A minibinder for a CBS domain-containing protein

The target was a CBS domain-containing protein from candidate division MSBL1.

Target sequence: MPVAKEIMVKNVKTFHSKNKVSEVAKTFAEHGISGAPVVDDERKVAGVITEHYIIKLGEEHPKLLTPIESHLPLSLGLSIKDHDPEKMAEALNDIKEKKVEEVMTKKVKTLPPEAGLGEIARTMEKHKINRIPIVDEENKLLGIVARADVIKAFWEKQEE

Starting binder sequence: MTPEEIRRFRALYTKREQVDILMVAGVEFETLEELEAFLREYPDLGPEEIEEIHRAWREYKAR

Modelled complex:
Amino acid sequence: MPVAKEIMVKNVKTFHSKNKVSEVAKTFAEHGISGAPVVDDERKVAGVITEHYIIKLGEEHPKLLTPIESHLPLSLGLSIKDHDPEKMAEALNDIKEKKVEEVMTKKVKTLPPEAGLGEIARTMEKHKINRIPIVDEENKLLGIVARADVIKAFWEKQEE
Amino acid sequence: MTPEEIRRFRALYTKREQVDILMVAGVEFETLEELEAFLREYPDLGPEEIEEIHRAWREYKAR
């Protein structure tokens, strides 16, 4: 039966802890993705960043952020409740200067490439996560298994 | 799934793993009614296991 290395995505968009959140938001919008691993210079996993954490950042700035039209880029998805140009510019600059390490989750659940579908599913449900980095014994990123990959692995096997 | 496909899947995984995989994969159904129809065809799921899968579906869709 499938193991992580067989179903994982290997061509993974990643970020570094020093990247800006605005760069992540732009990449998510451009590539239609909602989560990515954060790695260090040796490609060891340092964290995970998702749309959820970017949205949560906006909730911590409630005067400046409310969800508005779904077609807005994530980097510009903050609601501008206050039309004061200086406050607006300060809020946008603060968001632009936030670094990935400030909003990423550092308690990352990873699995080895030999992890079976059952272990993957259990990890997703137990920890309420939708993406699991697959790492080698040195914690270097090999790929990522998303919920969509589990869905595909399960339903494609059924159809055969 | 055909009954044969379900039988093959069940032979490869423990009951706990089957439920966990269904909790993850069940979100593919757009409605709870579709999920419930599938679960009626799945053998040997008890009321507690069905509720776990329903709850996982509802929690995922609420996000």

All structures and changes in binding described here were predicted by computation, and none was confirmed by measurement.

The first variant changed the binder's Val27→Trp, and the predicted effect on affinity was strongly detrimental. Val27, in the second helix, had only grazed the target's Arg147 and Ile151. With tryptophan, the binder could not be placed reliably, perhaps because so large a ring did not fit there. The starting design remained the incumbent, the best design so far.

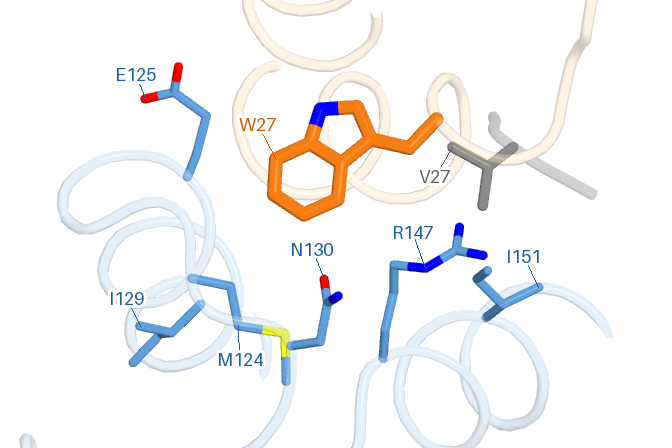
Val27→Trp near the target's Met124, Glu125, Arg147 and Ile151, with the old side chain in gray, the new one in orange and target residues in blue. Only one of the repeated predictions is pictured each time, with dashes for its possible hydrogen bonds; the description keeps to bonds found in a majority of the models.

The change Ala25→Ser, in the same helix, was predicted to be about neutral for binding. Alanine lay against the target's Ile151 and Phe154 and made a backbone hydrogen bond to Trp155. Serine preserved all of this and also packed against Trp155. The site apparently accepted a small hydroxyl group without rewarding it, and alanine was kept.

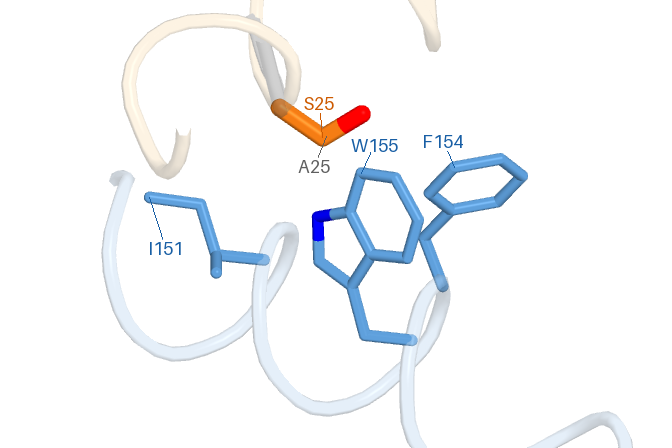
Ala25→Ser with the target's Ile151, Phe154 and Trp155.

Binding after Ile21→Thr was predicted to be much weaker. From the second helix, the binder's isoleucine covered a nonpolar patch formed by the target's Leu117, Gly118, Ala121 and Phe154. The threonine variant gave no dependable model of the complex. Threonine is branched like isoleucine but shorter and polar, so it probably covered this patch poorly.

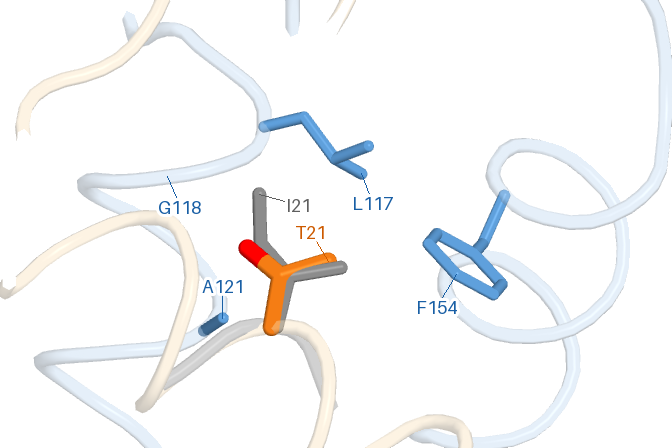
Ile21→Thr with the target's Leu117, Gly118, Ala121 and Phe154.

Met23→Tyr sharply lowered the predicted affinity. The flexible methionine, also in the binder's second helix, had rested against the target's Glu125. With tyrosine in its place the binding arrangement became uncertain, which suggested too little room for a bulky, rigid ring.

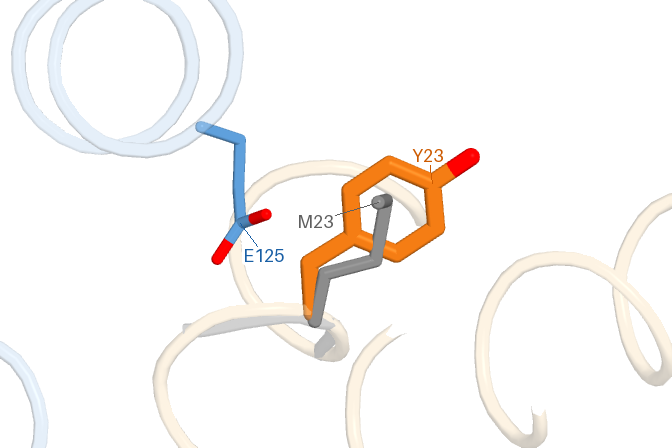
Met23→Tyr beside the target's Glu125.

For Met1→Asp, at the binder's N-terminus, the expected effect on affinity was detrimental. Methionine had packed against the target's Phe154, whereas aspartate lay against Trp155, and the binder's Leu12 lost touch with the target's own Met1. A short, charged side chain was probably a poor partner for these aromatic rings.

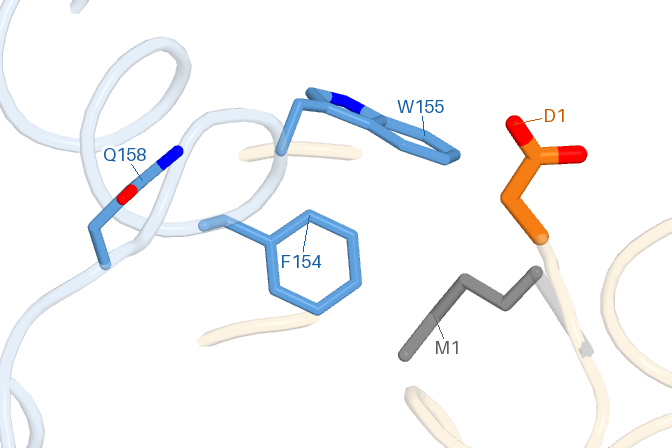
Met1→Asp with the target's Phe154, Trp155 and Gln158.

The variant carrying Arg16→Trp was computed to destabilize binding. Arg16, in the binder's second helix, sat close to the target's Arg122, and removing that pairing of like charges might have been expected to help. Tryptophan, however, found no lasting contact with the target. The contacts did not explain the loss, and arginine was kept.

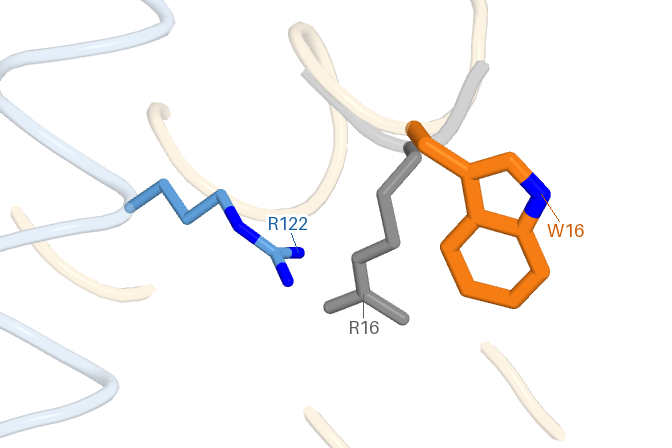
Arg16→Trp near the target's Arg122.

After Tyr60→Lys, in the binder's fourth helix, predicted binding was far weaker. Tyrosine had packed against the target's Arg147. Lysine still did so, but brought a positive charge close to the arginine. The binder's Val24 also lost its packing on Arg147, and its Ala25 exchanged Ile151 for Trp155. Both repulsion and the loss of the ring may have contributed.

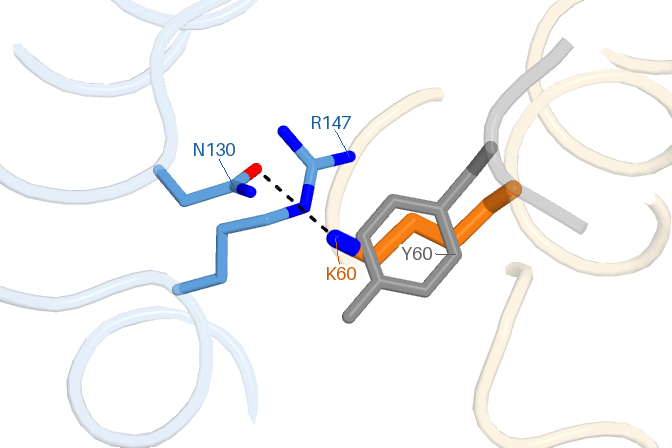
Tyr60→Lys with the target's Asn130 and Arg147.

Val27→Tyr greatly reduced the modelled affinity. Tyrosine packed against the target's Arg147 and Ile151, which valine had scarcely reached. However, the binder's Val24 lost its backbone hydrogen bond to Arg147, Ala25 exchanged Ile151 for Trp155, and Leu12 left the target's Met1. Taken with the tryptophan result, this suggested that a large ring here made its contacts at the expense of its neighbors.

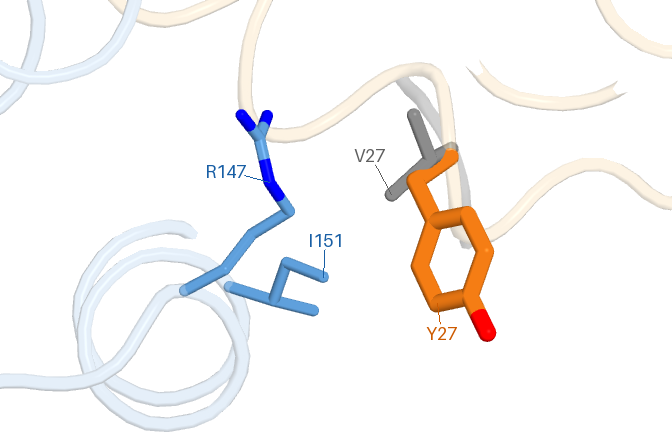
Val27→Tyr with the target's Arg147 and Ile151.

The computed effect of Tyr60→Leu on affinity was severely detrimental. Leucine still touched the target's Arg147, and the binder's Val27 gained packing on Ile151. But Val24 lost its backbone hydrogen bond to Arg147, and Ala25 again traded Ile151 for Trp155. Since leucine is uncharged, repulsion could not be the whole story at position 60. The flat aromatic face, a good partner for arginine, seemed to matter.

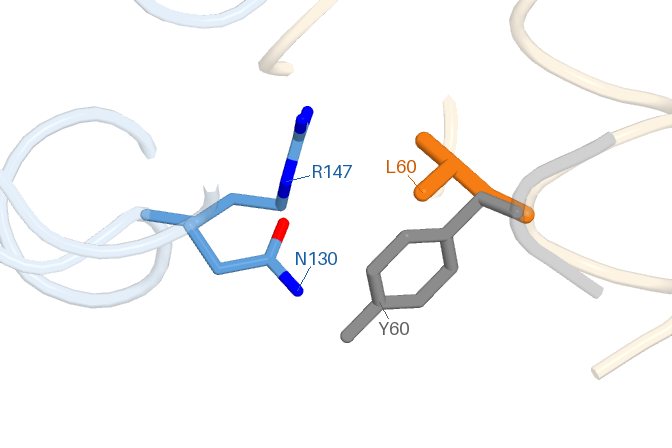
Tyr60→Leu with the target's Asn130 and Arg147.

Leu22→Met, in the binder's second helix, was roughly neutral for predicted binding. Both side chains packed against the target's Phe154, and in the variant the binder's Phe38 reached that ring too. One medium-sized hydrophobic residue evidently served about as well as the other, and the incumbent kept its leucine.

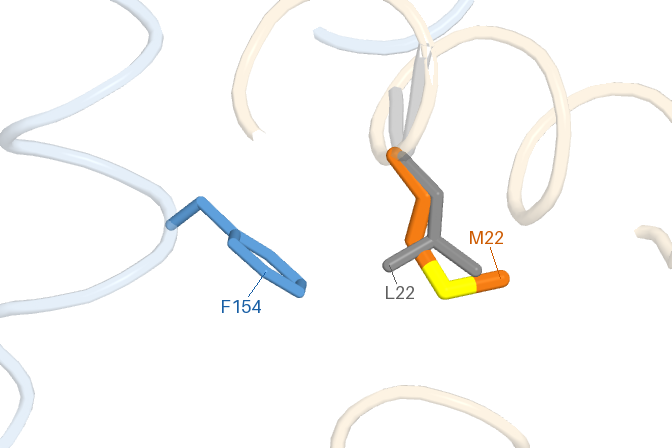
Leu22→Met beside the target's Phe154.

Binding after Tyr13→Glu was expected to be much weaker. From the loop between the binder's first two helices, tyrosine had lain against the target's Met1 and Leu117. Glutamate held no consistent contact, and the binder's Met1 and Ala25 lost the target's Phe154 and Ile151, respectively. A carboxylate probably could not replace a ring on this nonpolar surface, and the disturbance appeared to spread.

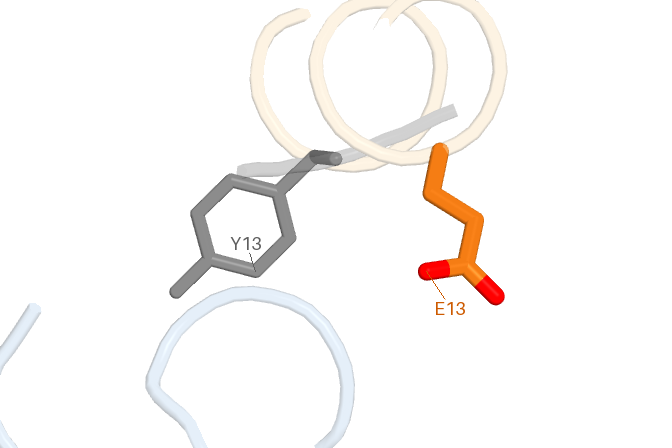
Tyr13→Glu, with the old binder laid onto the new pose and no target residue close enough to be drawn.

Tyr60→His lowered the predicted affinity, though less than lysine or leucine had. Histidine kept the packing against the target's Arg147, and the binder's Val24 retained its contacts, although Ala25 once more exchanged Ile151 for Trp155. The smaller aromatic ring seemed to be a partial substitute for tyrosine, consistent with a preference for a broad, flat side chain against this arginine.

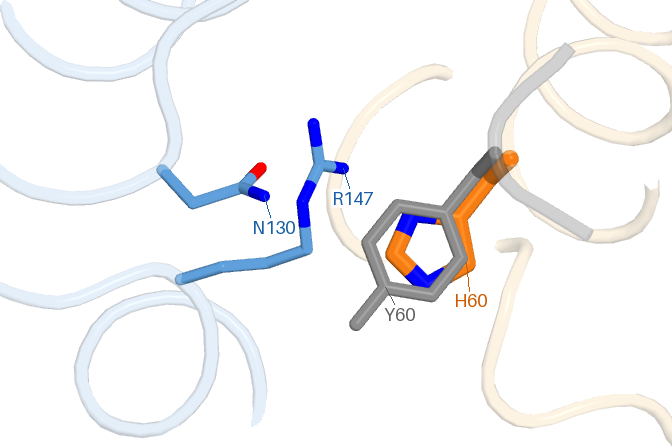
Tyr60→His with the target's Asn130 and Arg147.

For Met23→Ser, the predicted effect on affinity was beneficial. Serine packed against the target's Glu125, as methionine had, and showed no new hydrogen bond, so the contacts alone did not account for the gain. Given the result with tyrosine, a small polar residue may simply have fitted more easily beside the glutamate. This variant became the incumbent, and Ser23 was carried forward.

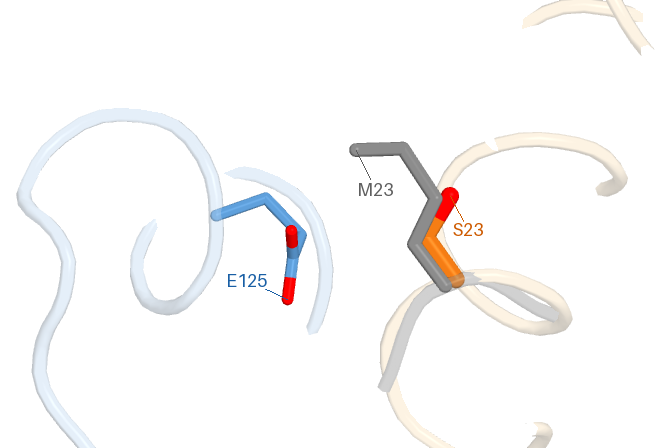
Met23→Ser beside the target's Glu125.

Ser23→Arg was predicted to be strongly destabilizing for binding relative to the new incumbent. Serine's neighbor on the target, Glu125, might have offered arginine a salt bridge, yet no reliable complex emerged. Size seemed to matter more here than complementary charge, although the target's nearby Lys128 could also have repelled the arginine.

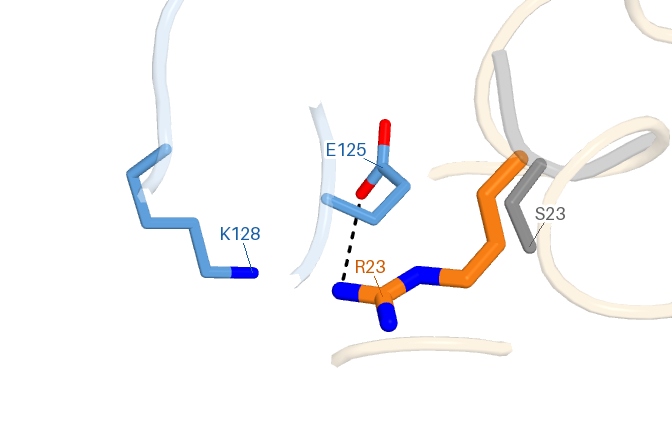
Ser23→Arg with the target's Glu125 and Lys128.

After Phe38→Thr, in the binder's third helix, computed binding was about the same. Threonine packed against the target's Trp155, as phenylalanine had. Two contacts of the incumbent disappeared at little apparent cost: the binder's Met1 against Trp155, and a hydrogen bond from its Arg63 to the target's Asn130. A ring did not seem essential here, but with no gain the change was not adopted.

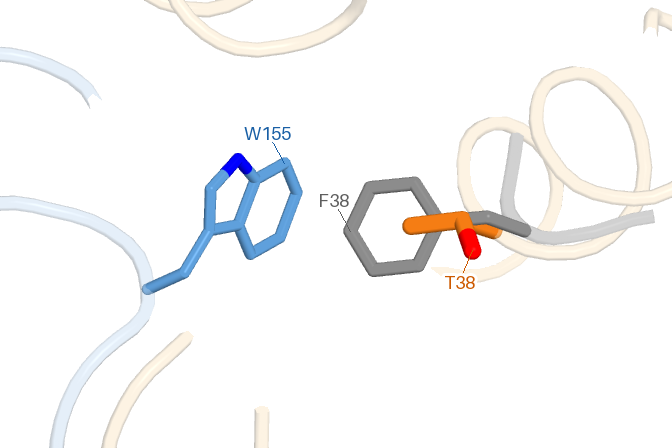
Phe38→Thr beside the target's Trp155.

Ala56→Leu, in the binder's fourth helix, cut the predicted affinity substantially. Alanine had only brushed the target's Glu125, whereas leucine pressed against it. The binder's Glu28 gained a hydrogen bond to Trp155 and its Phe38 reached Phe154, but hydrogen bonds from Ala25 to Trp155 and Arg63 to Asn130 were lost, along with Met1's packing on Trp155. Nonpolar bulk beside the glutamate probably shifted the binder's seating.

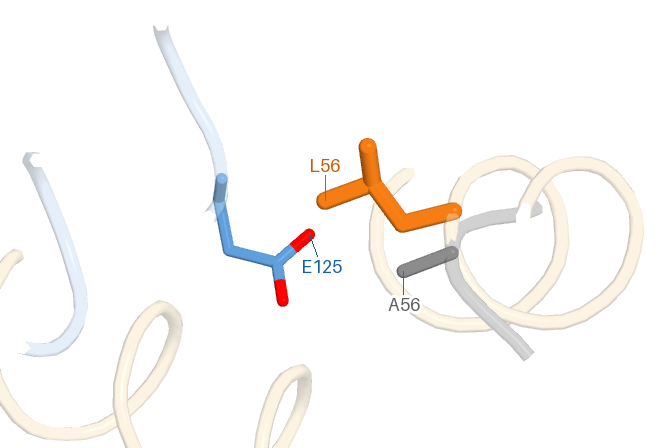
Ala56→Leu beside the target's Glu125.

The modelled effect of Phe29→Gly on affinity was highly detrimental. Phenylalanine, in the loop after the binder's second helix, had packed against the target's Trp155. Glycine made no stable contact, and a new one between the binder's Phe38 and the target's Phe154 did not compensate. Besides removing a ring, glycine may have loosened the loop or the binder's own core.

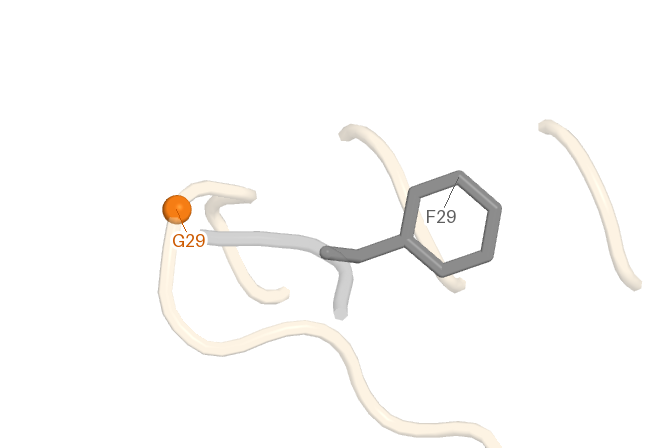
Phe29→Gly, with the old binder laid onto the new pose and no target residue near enough to be shown.

The binder's Met1→Gln was predicted to stabilize binding. In the incumbent, methionine lay against the target's Phe154 and Trp155. Glutamine kept that packing and added a hydrogen bond to the backbone of Phe154. The binder's Phe38 gained Phe154, and its Glu28 switched from packing on Trp155 to hydrogen bonding with it, while Ala25 lost its backbone bond to Trp155 and Phe29 its packing there.

Unlike aspartate, glutamine is neutral, has roughly the reach of methionine and can donate a hydrogen bond, which plausibly explained the gain. The variant became the incumbent, carrying both Gln1 and Ser23. Its loss of the Phe29 contact also hinted that glycine's cost at that position had involved more than the interface.

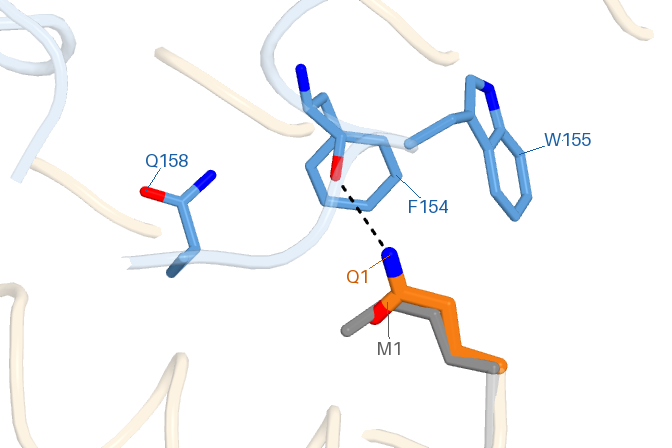
Met1→Gln with the target's Phe154, Trp155 and Gln158.

Binding after Asp20→Lys was predicted to be far weaker. The aspartate, in the binder's second helix, packed against the target's Ala121 and Arg122 and formed a salt bridge with the arginine. With lysine, no trustworthy placement of the binder was found. Reversing the charge most likely turned an attraction into a repulsion, and aspartate was kept.

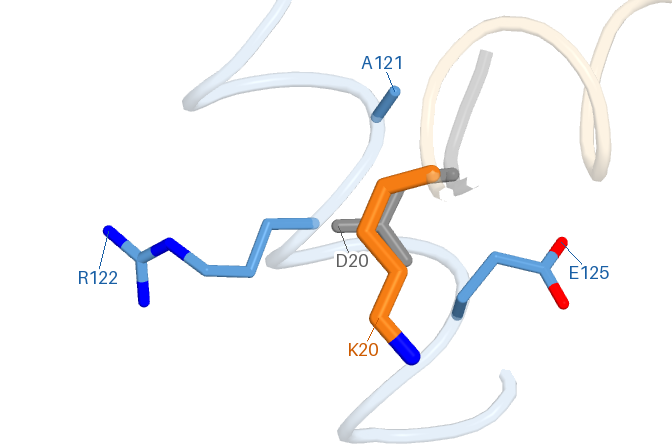
Asp20→Lys with the target's Ala121, Arg122 and Glu125.

The best design overall combined Met23→Ser and Met1→Gln. It was predicted to bind better than the starting design, and its interface was modelled with confidence.

Final binder sequence: QTPEEIRRFRALYTKREQVDILSVAGVEFETLEELEAFLREYPDLGPEEIEEIHRAWREYKAR

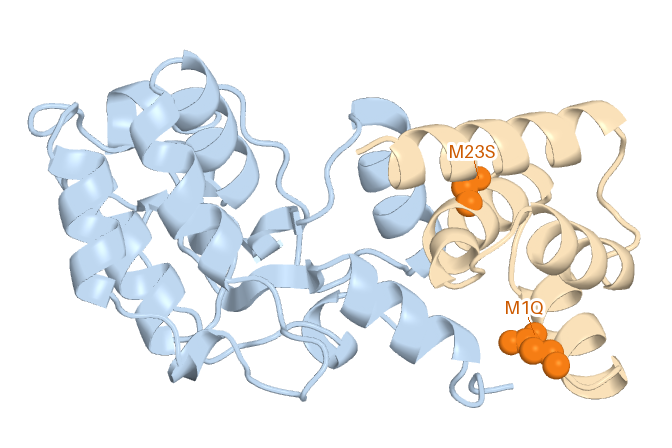
The whole final complex, with the target in pale blue, the binder in pale orange and the side chains that differ from the start as orange spheres.

Taken together, the predictions favored a binder that laid its second helix across the target's nonpolar surface. The binder's Ile21 covered Leu117, Gly118, Ala121 and Phe154, and fared badly when made smaller and polar. Its Val24 met Ala121, Met124, Glu125, Arg147 and Val150 and made a backbone hydrogen bond to Arg147, although this position was never varied. Around the target's Phe154 there was some latitude, with leucine or methionine accepted at binder position 22 and alanine or serine at 25. Position 38, against Trp155, accepted phenylalanine or threonine.

Around this center, the predictions favored tyrosine at binder position 13 against the target's Leu117, tyrosine at 60 against Arg147, and phenylalanine over glycine at 29. They favored an acidic residue at 20 opposite the target's Arg122, and a long, neutral hydrogen-bond donor at 1 beside Phe154. A further salt bridge, from the binder's Glu59 to the target's Lys128, was present in both the starting and final designs but went untested.

The predictions disfavored bulk at binder positions 23 and 56, which faced the target's Glu125, and large rings at 27, beside Arg147 and Ile151. They also went against a positive charge at 20 or 60, a negative charge at 1 or 13, and tryptophan in place of Arg16. Where the binder approached the target closely, small side chains that left the existing contacts undisturbed were favored over larger ones that reached for more.